The site on this target, a DUF3168 domain-containing protein from Bacillales, mixes nonpolar strands and proline-bearing loops with charges of both signs. A binder must cover the greasy parts without burying an unpartnered charge or facing a like one.

The target sequence is: MTPVMLMMALKEFLVKELADDAATIPAVHLGALPSKTAATRDDPVFPLIIIRPMEGDSDKDESRAQVKLLFGTQSEDDSGFIDVLNLMERVRILLMRQRIIDKKFRIEPDWKWKFLEDQPEPQWICQAVTTWTLPQIRQEVIL

The starting binder, a 69-residue minibinder that meets the site with two helices, is: SEATRKFQKALRNYQRAMAFLSGRLAEVKGSNGEISEEEKREKIEDIKDMMLIATYAFKMSTLAYQASQ

Predicted starting complex, target first:
Amino acid sequence: MTPVMLMMALKEFLVKELADDAATIPAVHLGALPSKTAATRDDPVFPLIIIRPMEGDSDKDESRAQVKLLFGTQSEDDSGFIDVLNLMERVRILLMRQRIIDKKFRIEPDWKWKFLEDQPEPQWICQAVTTWTLPQIRQEVIL
Amino acid sequence: SEATRKFQKALRNYQRAMAFLSGRLAEVKGSNGEISEEEKREKIEDIKDMMLIATYAFKMSTLAYQASQ
């Protein structure tokens, strides 16, 4: 199982679960560049979440991947940092309550987060690194 | 128009963010001996992640503006 399948499942899960919230629905993106087909006149730019792969490993029993979540909000308010931290907390709660997405990707309990120095106001940015256990990909010996 | 004003604001925010972050990146890249090479690499990556968000937001704003024309 590749990290791509995890990231696609994670995007789908977050889009679905965050859409049930009465508040603003974040734009959730994979990788580094937006899809041109996702943009319309009415689509909000912020808040946004970018799902990025970091690294992975495998042993004979399990496969693991690290996925970084970048959270961005935009606010002119003096307390704009609260919005990005609340967005991250919403996602943390959703993932930790669910634990297993797409019936096969399990989030580990560790949640390493940063609120970075010297924010590029009015944009507010934080990040979290998550670790996932994936189904093991086995190679069969063909004789 | 409203669409033009939104786009001009997005451009200004993007330019401000990138100027700020480029300055921070240059400072980290130019640091000597105060932090380990691993810490330096981590700080560079963190700044690039913030640049990614700013770039992403501006590209989305551009696409939305183009769709409004």

All structures and binding effects here come from computation, not from experiment. Each mutant is compared with the baseline, the best design so far. Substituted residues belong to the binder, and the partners they touch belong to the target.

## Mutant 1: position 57

Tyrosine goes in place of Ala57, which rests against target Phe46 from the second helix. The substitution is predicted to diminish binding. The tyrosine adds contact with Val45 and hydrogen bonds to Gln74, but binder Ile53 loses target Leu48, so the ring may disturb nearby packing.

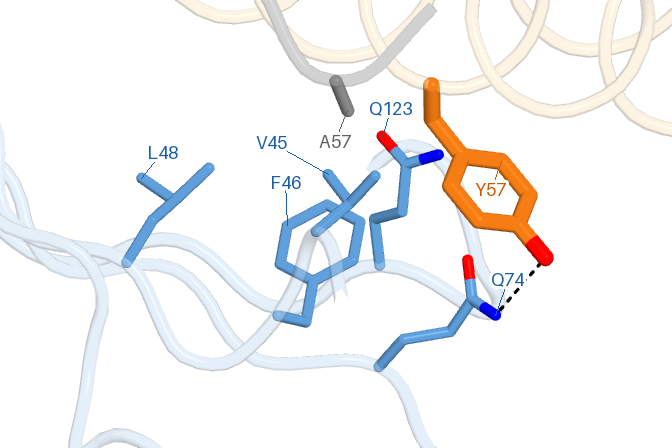
Tyrosine in place of Ala57 near target Val45, Phe46 and Gln74, with the old side chain gray, the new one orange and target residues blue. The close-ups each come from a single predicted structure, whose polar contacts are dashed; only those that persist from model to model count as bonds in the text.

## Mutant 2: position 17

On the first helix, threonine goes in place of Ala17, which grazes Pro120 and Gln123. This mutant ranks lower. Threonine settles against Pro120, but binder Asn13 and Leu21 lose their proline contacts, perhaps because a branched side chain crowds the loop.

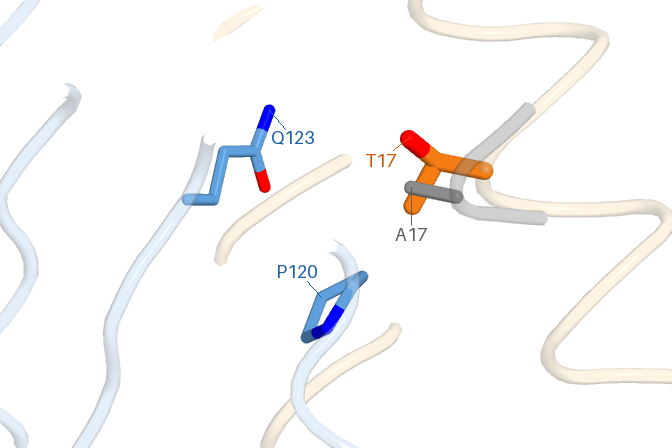
Threonine in place of Ala17, with target Pro120 and Gln123.

## Mutant 3: positions 13, 20 and 52

This mutant has lysine in place of Asn13, tyrosine in place of Phe20 and phenylalanine in place of Leu52. The original residues touch, respectively, Pro122; Asp118 and Pro120; and Ile50 and Arg52. Predicted binding is sharply reduced. The lysine pairs with Glu76 and the tyrosine adds Gln119, while the phenylalanine loses Arg52. These contacts do not explain so large a drop.

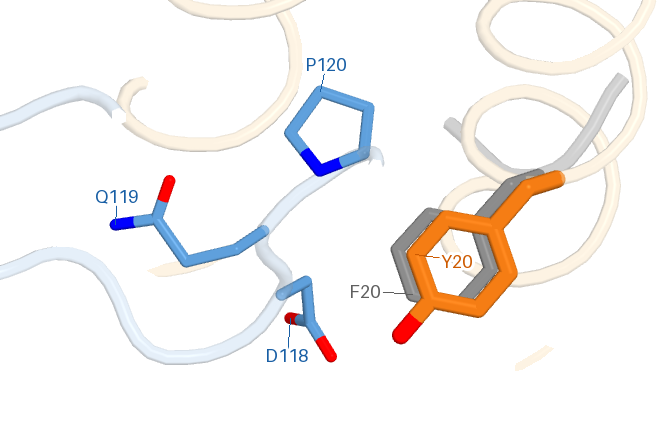
Tyrosine in place of Phe20, with target Asp118, Gln119 and Pro120.

## Mutant 4: position 17

Serine goes in place of Ala17, the light contact with Pro120 and Gln123. It is predicted to boost binding and joins the baseline. Serine lies against Pro120, and binder Arg16 gains a hydrogen bond to the Glu121 backbone, although Phe20 and Leu21 loosen their hold on the proline. There may be room here for a hydroxyl but not for threonine's extra methyl.

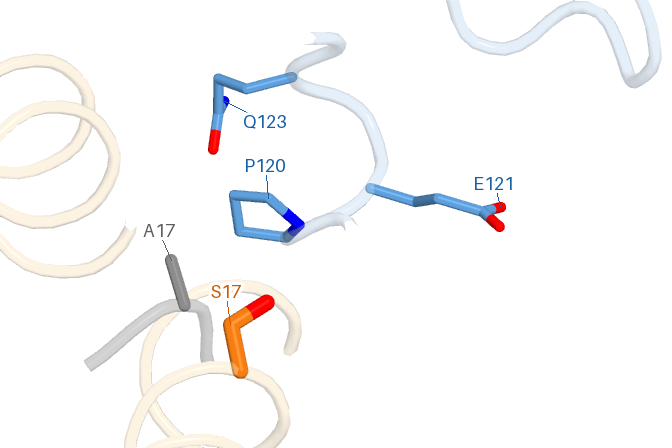
Serine in place of Ala17, with target Pro120, Glu121 and Gln123.

## Mutant 5: positions 46 and 63

Glutamine goes in place of Asp46, which pairs with Lys114 and touches Leu116, and asparagine in place of Leu63, which brushes Thr37. The calculation strongly disfavors the pair. Glutamine keeps Leu116 but loses the salt bridge, and asparagine finds no lasting partner. The missing charge is a plausible cause, though neither substitution is tested alone.

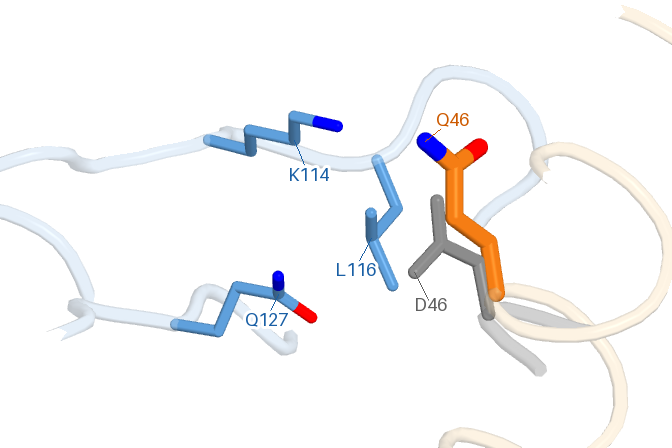
Glutamine in place of Asp46, with target Lys114, Leu116 and Gln127.

## Mutant 6: positions 24, 54 and 57

Here leucine is in place of Arg24, asparagine in place of Ala54 and isoleucine in place of Ala57. The arginine pairs with Asp118, Ala54 touches Pro120, and Ala57 meets Phe46 and Gln123. The mutant ranks far lower, and no reliable bound structure emerges. Crowding where the alanines sit would fit the tyrosine result at 57, but the lost charge could also matter.

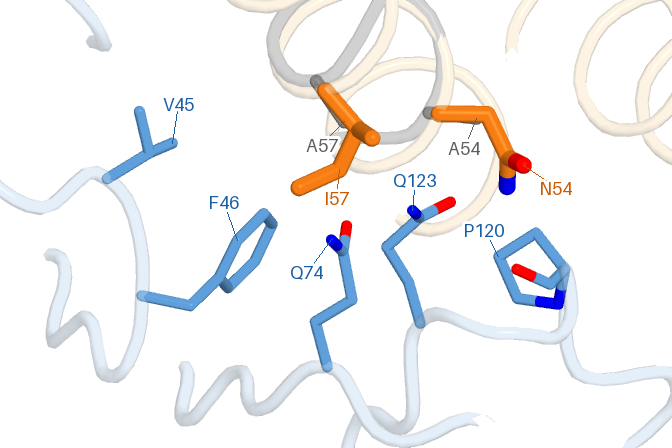
Isoleucine in place of Ala57 and asparagine in place of Ala54, laid onto the earlier pose near target Phe46, Pro120 and Gln123.

## Mutant 7: positions 13 and 53

Leucine goes in place of Asn13, beside Pro122, and glutamate in place of Ile53, which nestles among Phe46, Ile50, Gln123 and Ile125. This is expected to be a much weaker binder, and its placement on the target is uncertain. Burying a carboxylate in a largely nonpolar patch is the likelier problem.

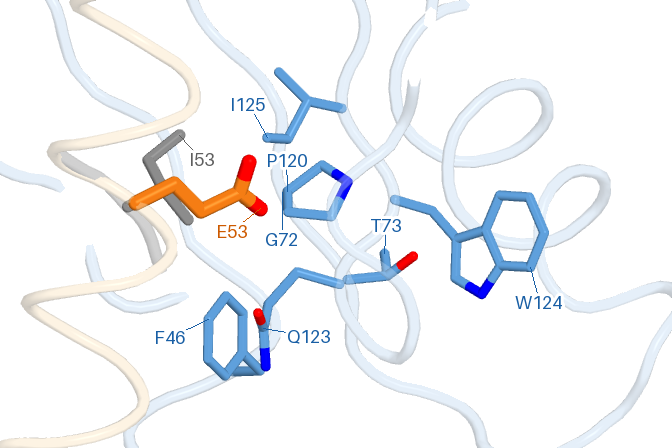
Glutamate in place of Ile53, laid onto the earlier pose near target Phe46, Gln123 and Ile125.

## Mutant 8: positions 20 and 60

Lysine goes in place of Phe20, which leans on Asp118, and aspartate in place of Met60, which touches Val45. Predicted binding is improved, and both are carried forward. The lysine hydrogen bonds to the Gln119 backbone, while the aspartate keeps Val45 and pairs with Lys36. Polar side chains may suit these loops better, though the credit cannot be divided.

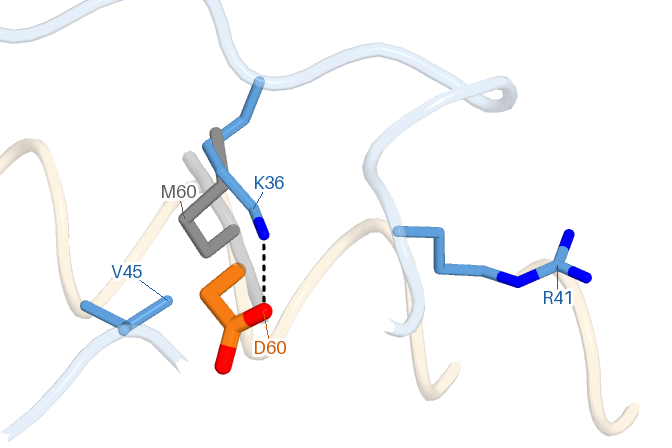
Aspartate in place of Met60, with target Lys36, Arg41 and Val45.

## Mutant 9: position 21

Phenylalanine goes in place of Leu21, which only skims Asp118 and Pro120. Predicted binding is essentially unchanged, so the baseline stands. The ring covers both residues and Gln119, but binder Arg24 loses a salt bridge to Glu117; gains and losses may cancel.

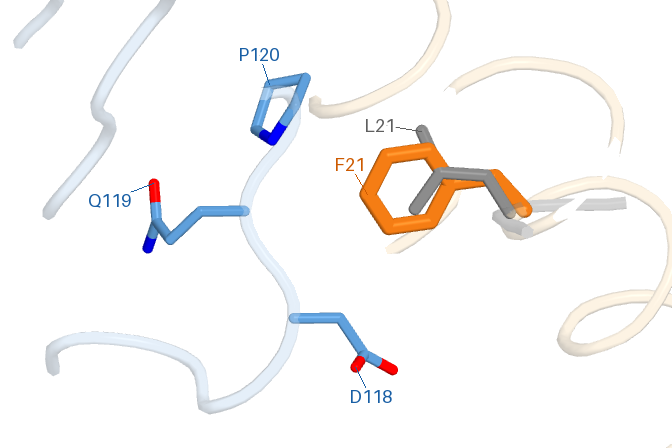
Phenylalanine in place of Leu21, with target Asp118, Gln119 and Pro120.

## Mutant 10: positions 13 and 21

Glutamate goes in place of Asn13, next to Pro122, and tryptophan in place of Leu21, at the fringe of Asp118 and Pro120. Together they are predicted to diminish binding greatly. The glutamate sits near Glu76, a like charge, and the tryptophan lies on Gln119 and Pro120 while binder Ser17 loses that proline. Repulsion and crowding could both contribute.

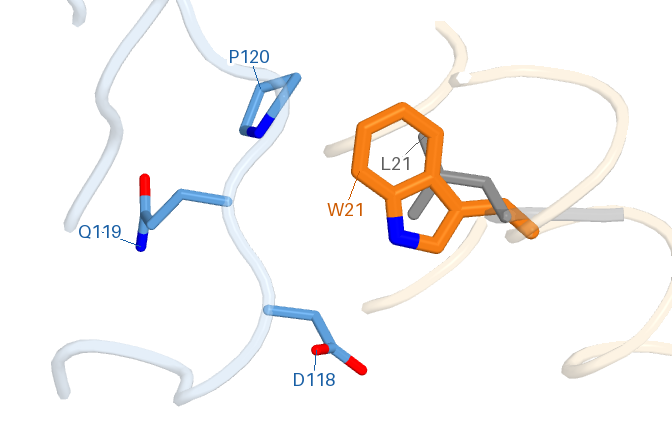
Tryptophan in place of Leu21, with target Asp118, Gln119 and Pro120.

## Mutant 11: positions 50, 52 and 59

This mutant puts alanine in place of Met50, and glutamate in place of both Leu52 and Lys59. The methionine spans Leu116, Glu117, Pro120 and Ile125, the leucine touches Leu33, and the lysine lies against Lys36. The calculation favors the set, which becomes the baseline. Alanine retains only Pro120. Binder Glu52 pairs with target Arg52 and hydrogen bonds to the Leu33 backbone, while Glu59 bonds to the Lys36 backbone. Better polar matching on this basic flank may explain the shared gain.

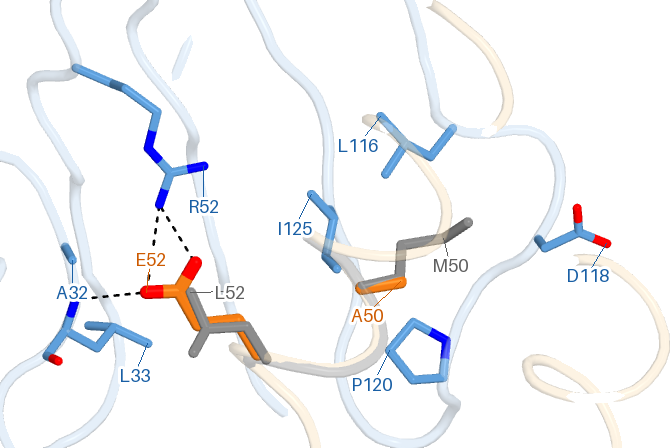
Alanine in place of Met50 and glutamate in place of Leu52, with target Leu33, Arg52, Pro120 and Ile125.

## Mutant 12: positions 24 and 67

Lysine goes in place of Arg24, which pairs with Glu117 and Asp118, and in place of Ala67, which touches Arg41. The mutant ranks about level and is not kept. Lys24 still touches Asp118 but forms neither salt bridge. Lys67 pairs with Asp42 yet approaches the positive Arg41, so its effects may offset each other.

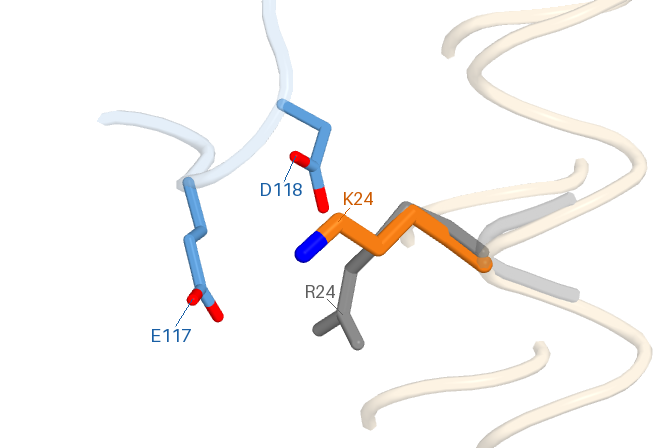
Lysine in place of Arg24, with target Glu117 and Asp118.

## Mutant 13: positions 45, 47 and 53

Aspartate goes in place of Glu45, phenylalanine in place of Ile47 and arginine in place of Ile53. Glu45 pairs with Lys68, Ile47 grazes Asp118, and Ile53 fills the patch around Phe46 and Ile125. Predicted binding is greatly reduced, with no dependable pose. As in mutant 7, a charge at 53 is the main suspect, though it is not isolated.

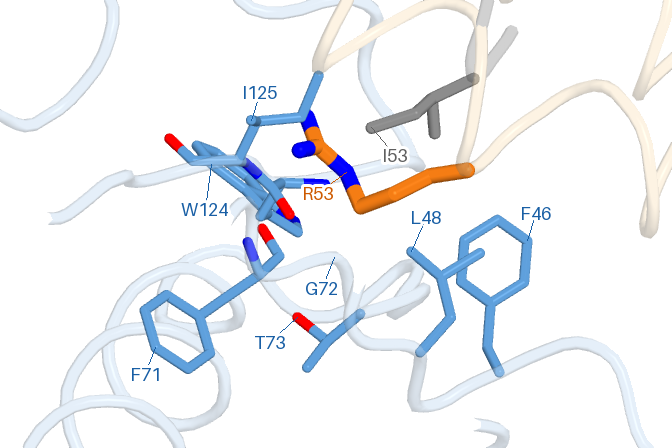
Arginine in place of Ile53, laid onto the earlier pose near target Phe46, Leu48 and Ile125.

## Mutant 14: position 23

Alanine goes in place of Gly23, which has no stable contact with the target. Predicted binding is about the same, and the baseline stays. Alanine generally suits helices better, but it too finds no partner.

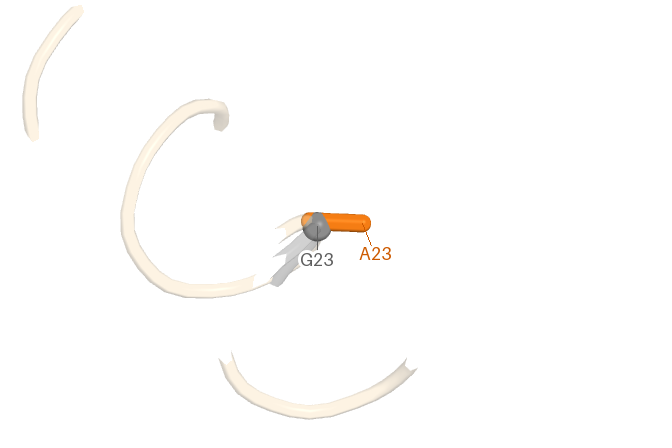
Alanine in place of Gly23, with no target residue close enough to draw.

## Mutant 15: positions 59 and 67

Glutamine goes in place of Glu59, which bonds to the Lys36 backbone, and valine in place of Ala67, against Arg41. The calculation shows no real preference, and neither is adopted. Both keep those contacts, suggesting that a neutral side chain suffices at 59.

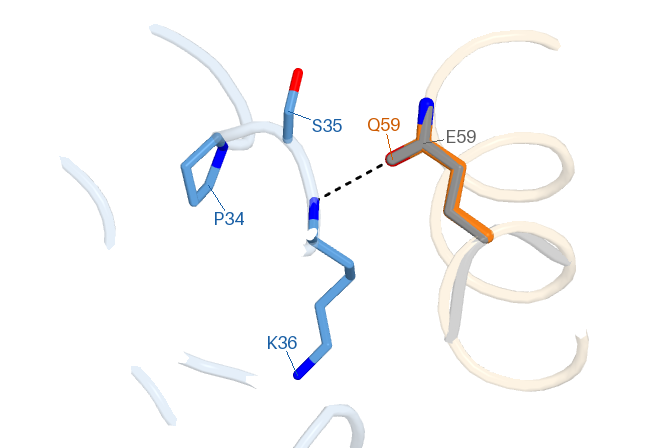
Glutamine in place of Glu59, with target Pro34, Ser35 and Lys36.

## Mutant 16: positions 20, 23 and 60

Arginine goes in place of Lys20, lysine in place of Gly23 and asparagine in place of Asp60. Lys20 bonds to the Gln119 backbone, Gly23 has no partner, and Asp60 touches Val45 and pairs with Lys36. The mutant ranks alongside the baseline, which is retained. Arginine preserves the hydrogen bond, and the new lysine stays unengaged. Asparagine keeps the packing without the salt bridge, which therefore seems dispensable.

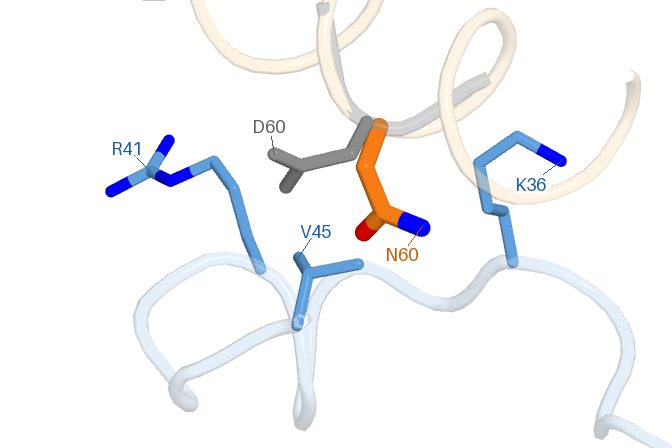
Asparagine in place of Asp60, with target Lys36, Arg41 and Val45.

## Mutant 17: positions 24, 45 and 49

Lysine goes in place of Arg24, aspartate in place of Glu45 and alanine in place of Asp49. Arg24 pairs with Glu117 and Asp118, Glu45 with Lys68, and Asp49 with Arg52 and Lys68 while touching Leu70. Predicted binding is roughly unchanged, so none is kept. All these salt bridges vanish, leaving contact with Asp118 and Leu70. Such pairs may barely repay the cost of shedding water.

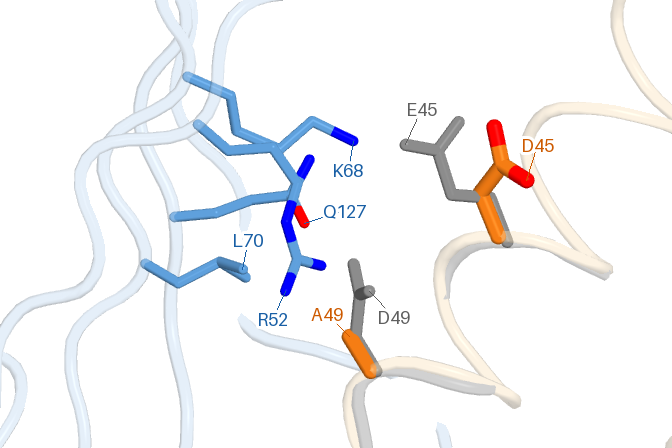
Alanine in place of Asp49 and aspartate in place of Glu45, with target Arg52, Lys68 and Leu70.

## What the target wants

The best design is mutant 11, which carries Ser17, Lys20, Ala50, Glu52, Glu59 and Asp60. It has a confidently modelled interface and is expected to be a much stronger binder than the start.

Its sequence is: SEATRKFQKALRNYQRSMAKLSGRLAEVKGSNGEISEEEKREKIEDIKDAMEIATYAFEDSTLAYQASQ

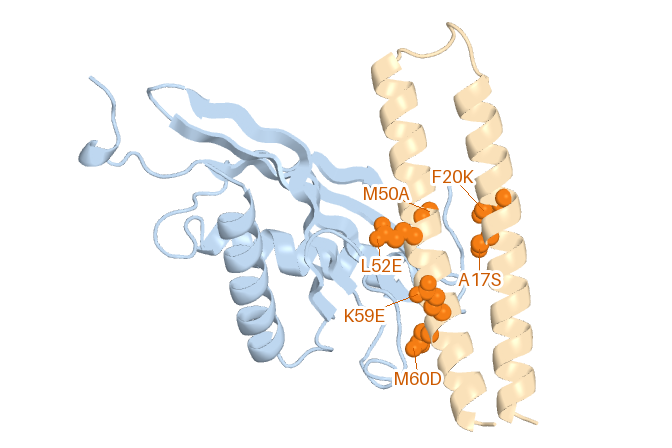
The final complex, with the target pale blue, the binder pale orange and side chains that differ from the start as orange spheres.

The predictions favor a nonpolar center on the binder's second helix, with Ile53 against target Phe46, Ile50 and Ile125, and Tyr56, never varied, against target Leu33 and Pro34. Small residues fit around it: serine at 17 and alanine at 50, 54 and 57.

Toward the edges, the calculation favors designs with lysine or arginine at binder position 20, glutamate at 52, and acids or their amides at 59 and 60. Binder Asp46, facing target Lys114, and Asn13, beside target Pro122, look worth keeping, although both are changed only alongside other substitutions. The salt bridges from binder positions 24, 45 and 49 appear optional, and 23 and 67 are tolerant.

The predictions argue against a charge at 53, bulk at 57, branching at 17 and probably an acid facing target Glu76. Extra contacts alone are a poor guide, since the larger rings tried here bring no predicted gain.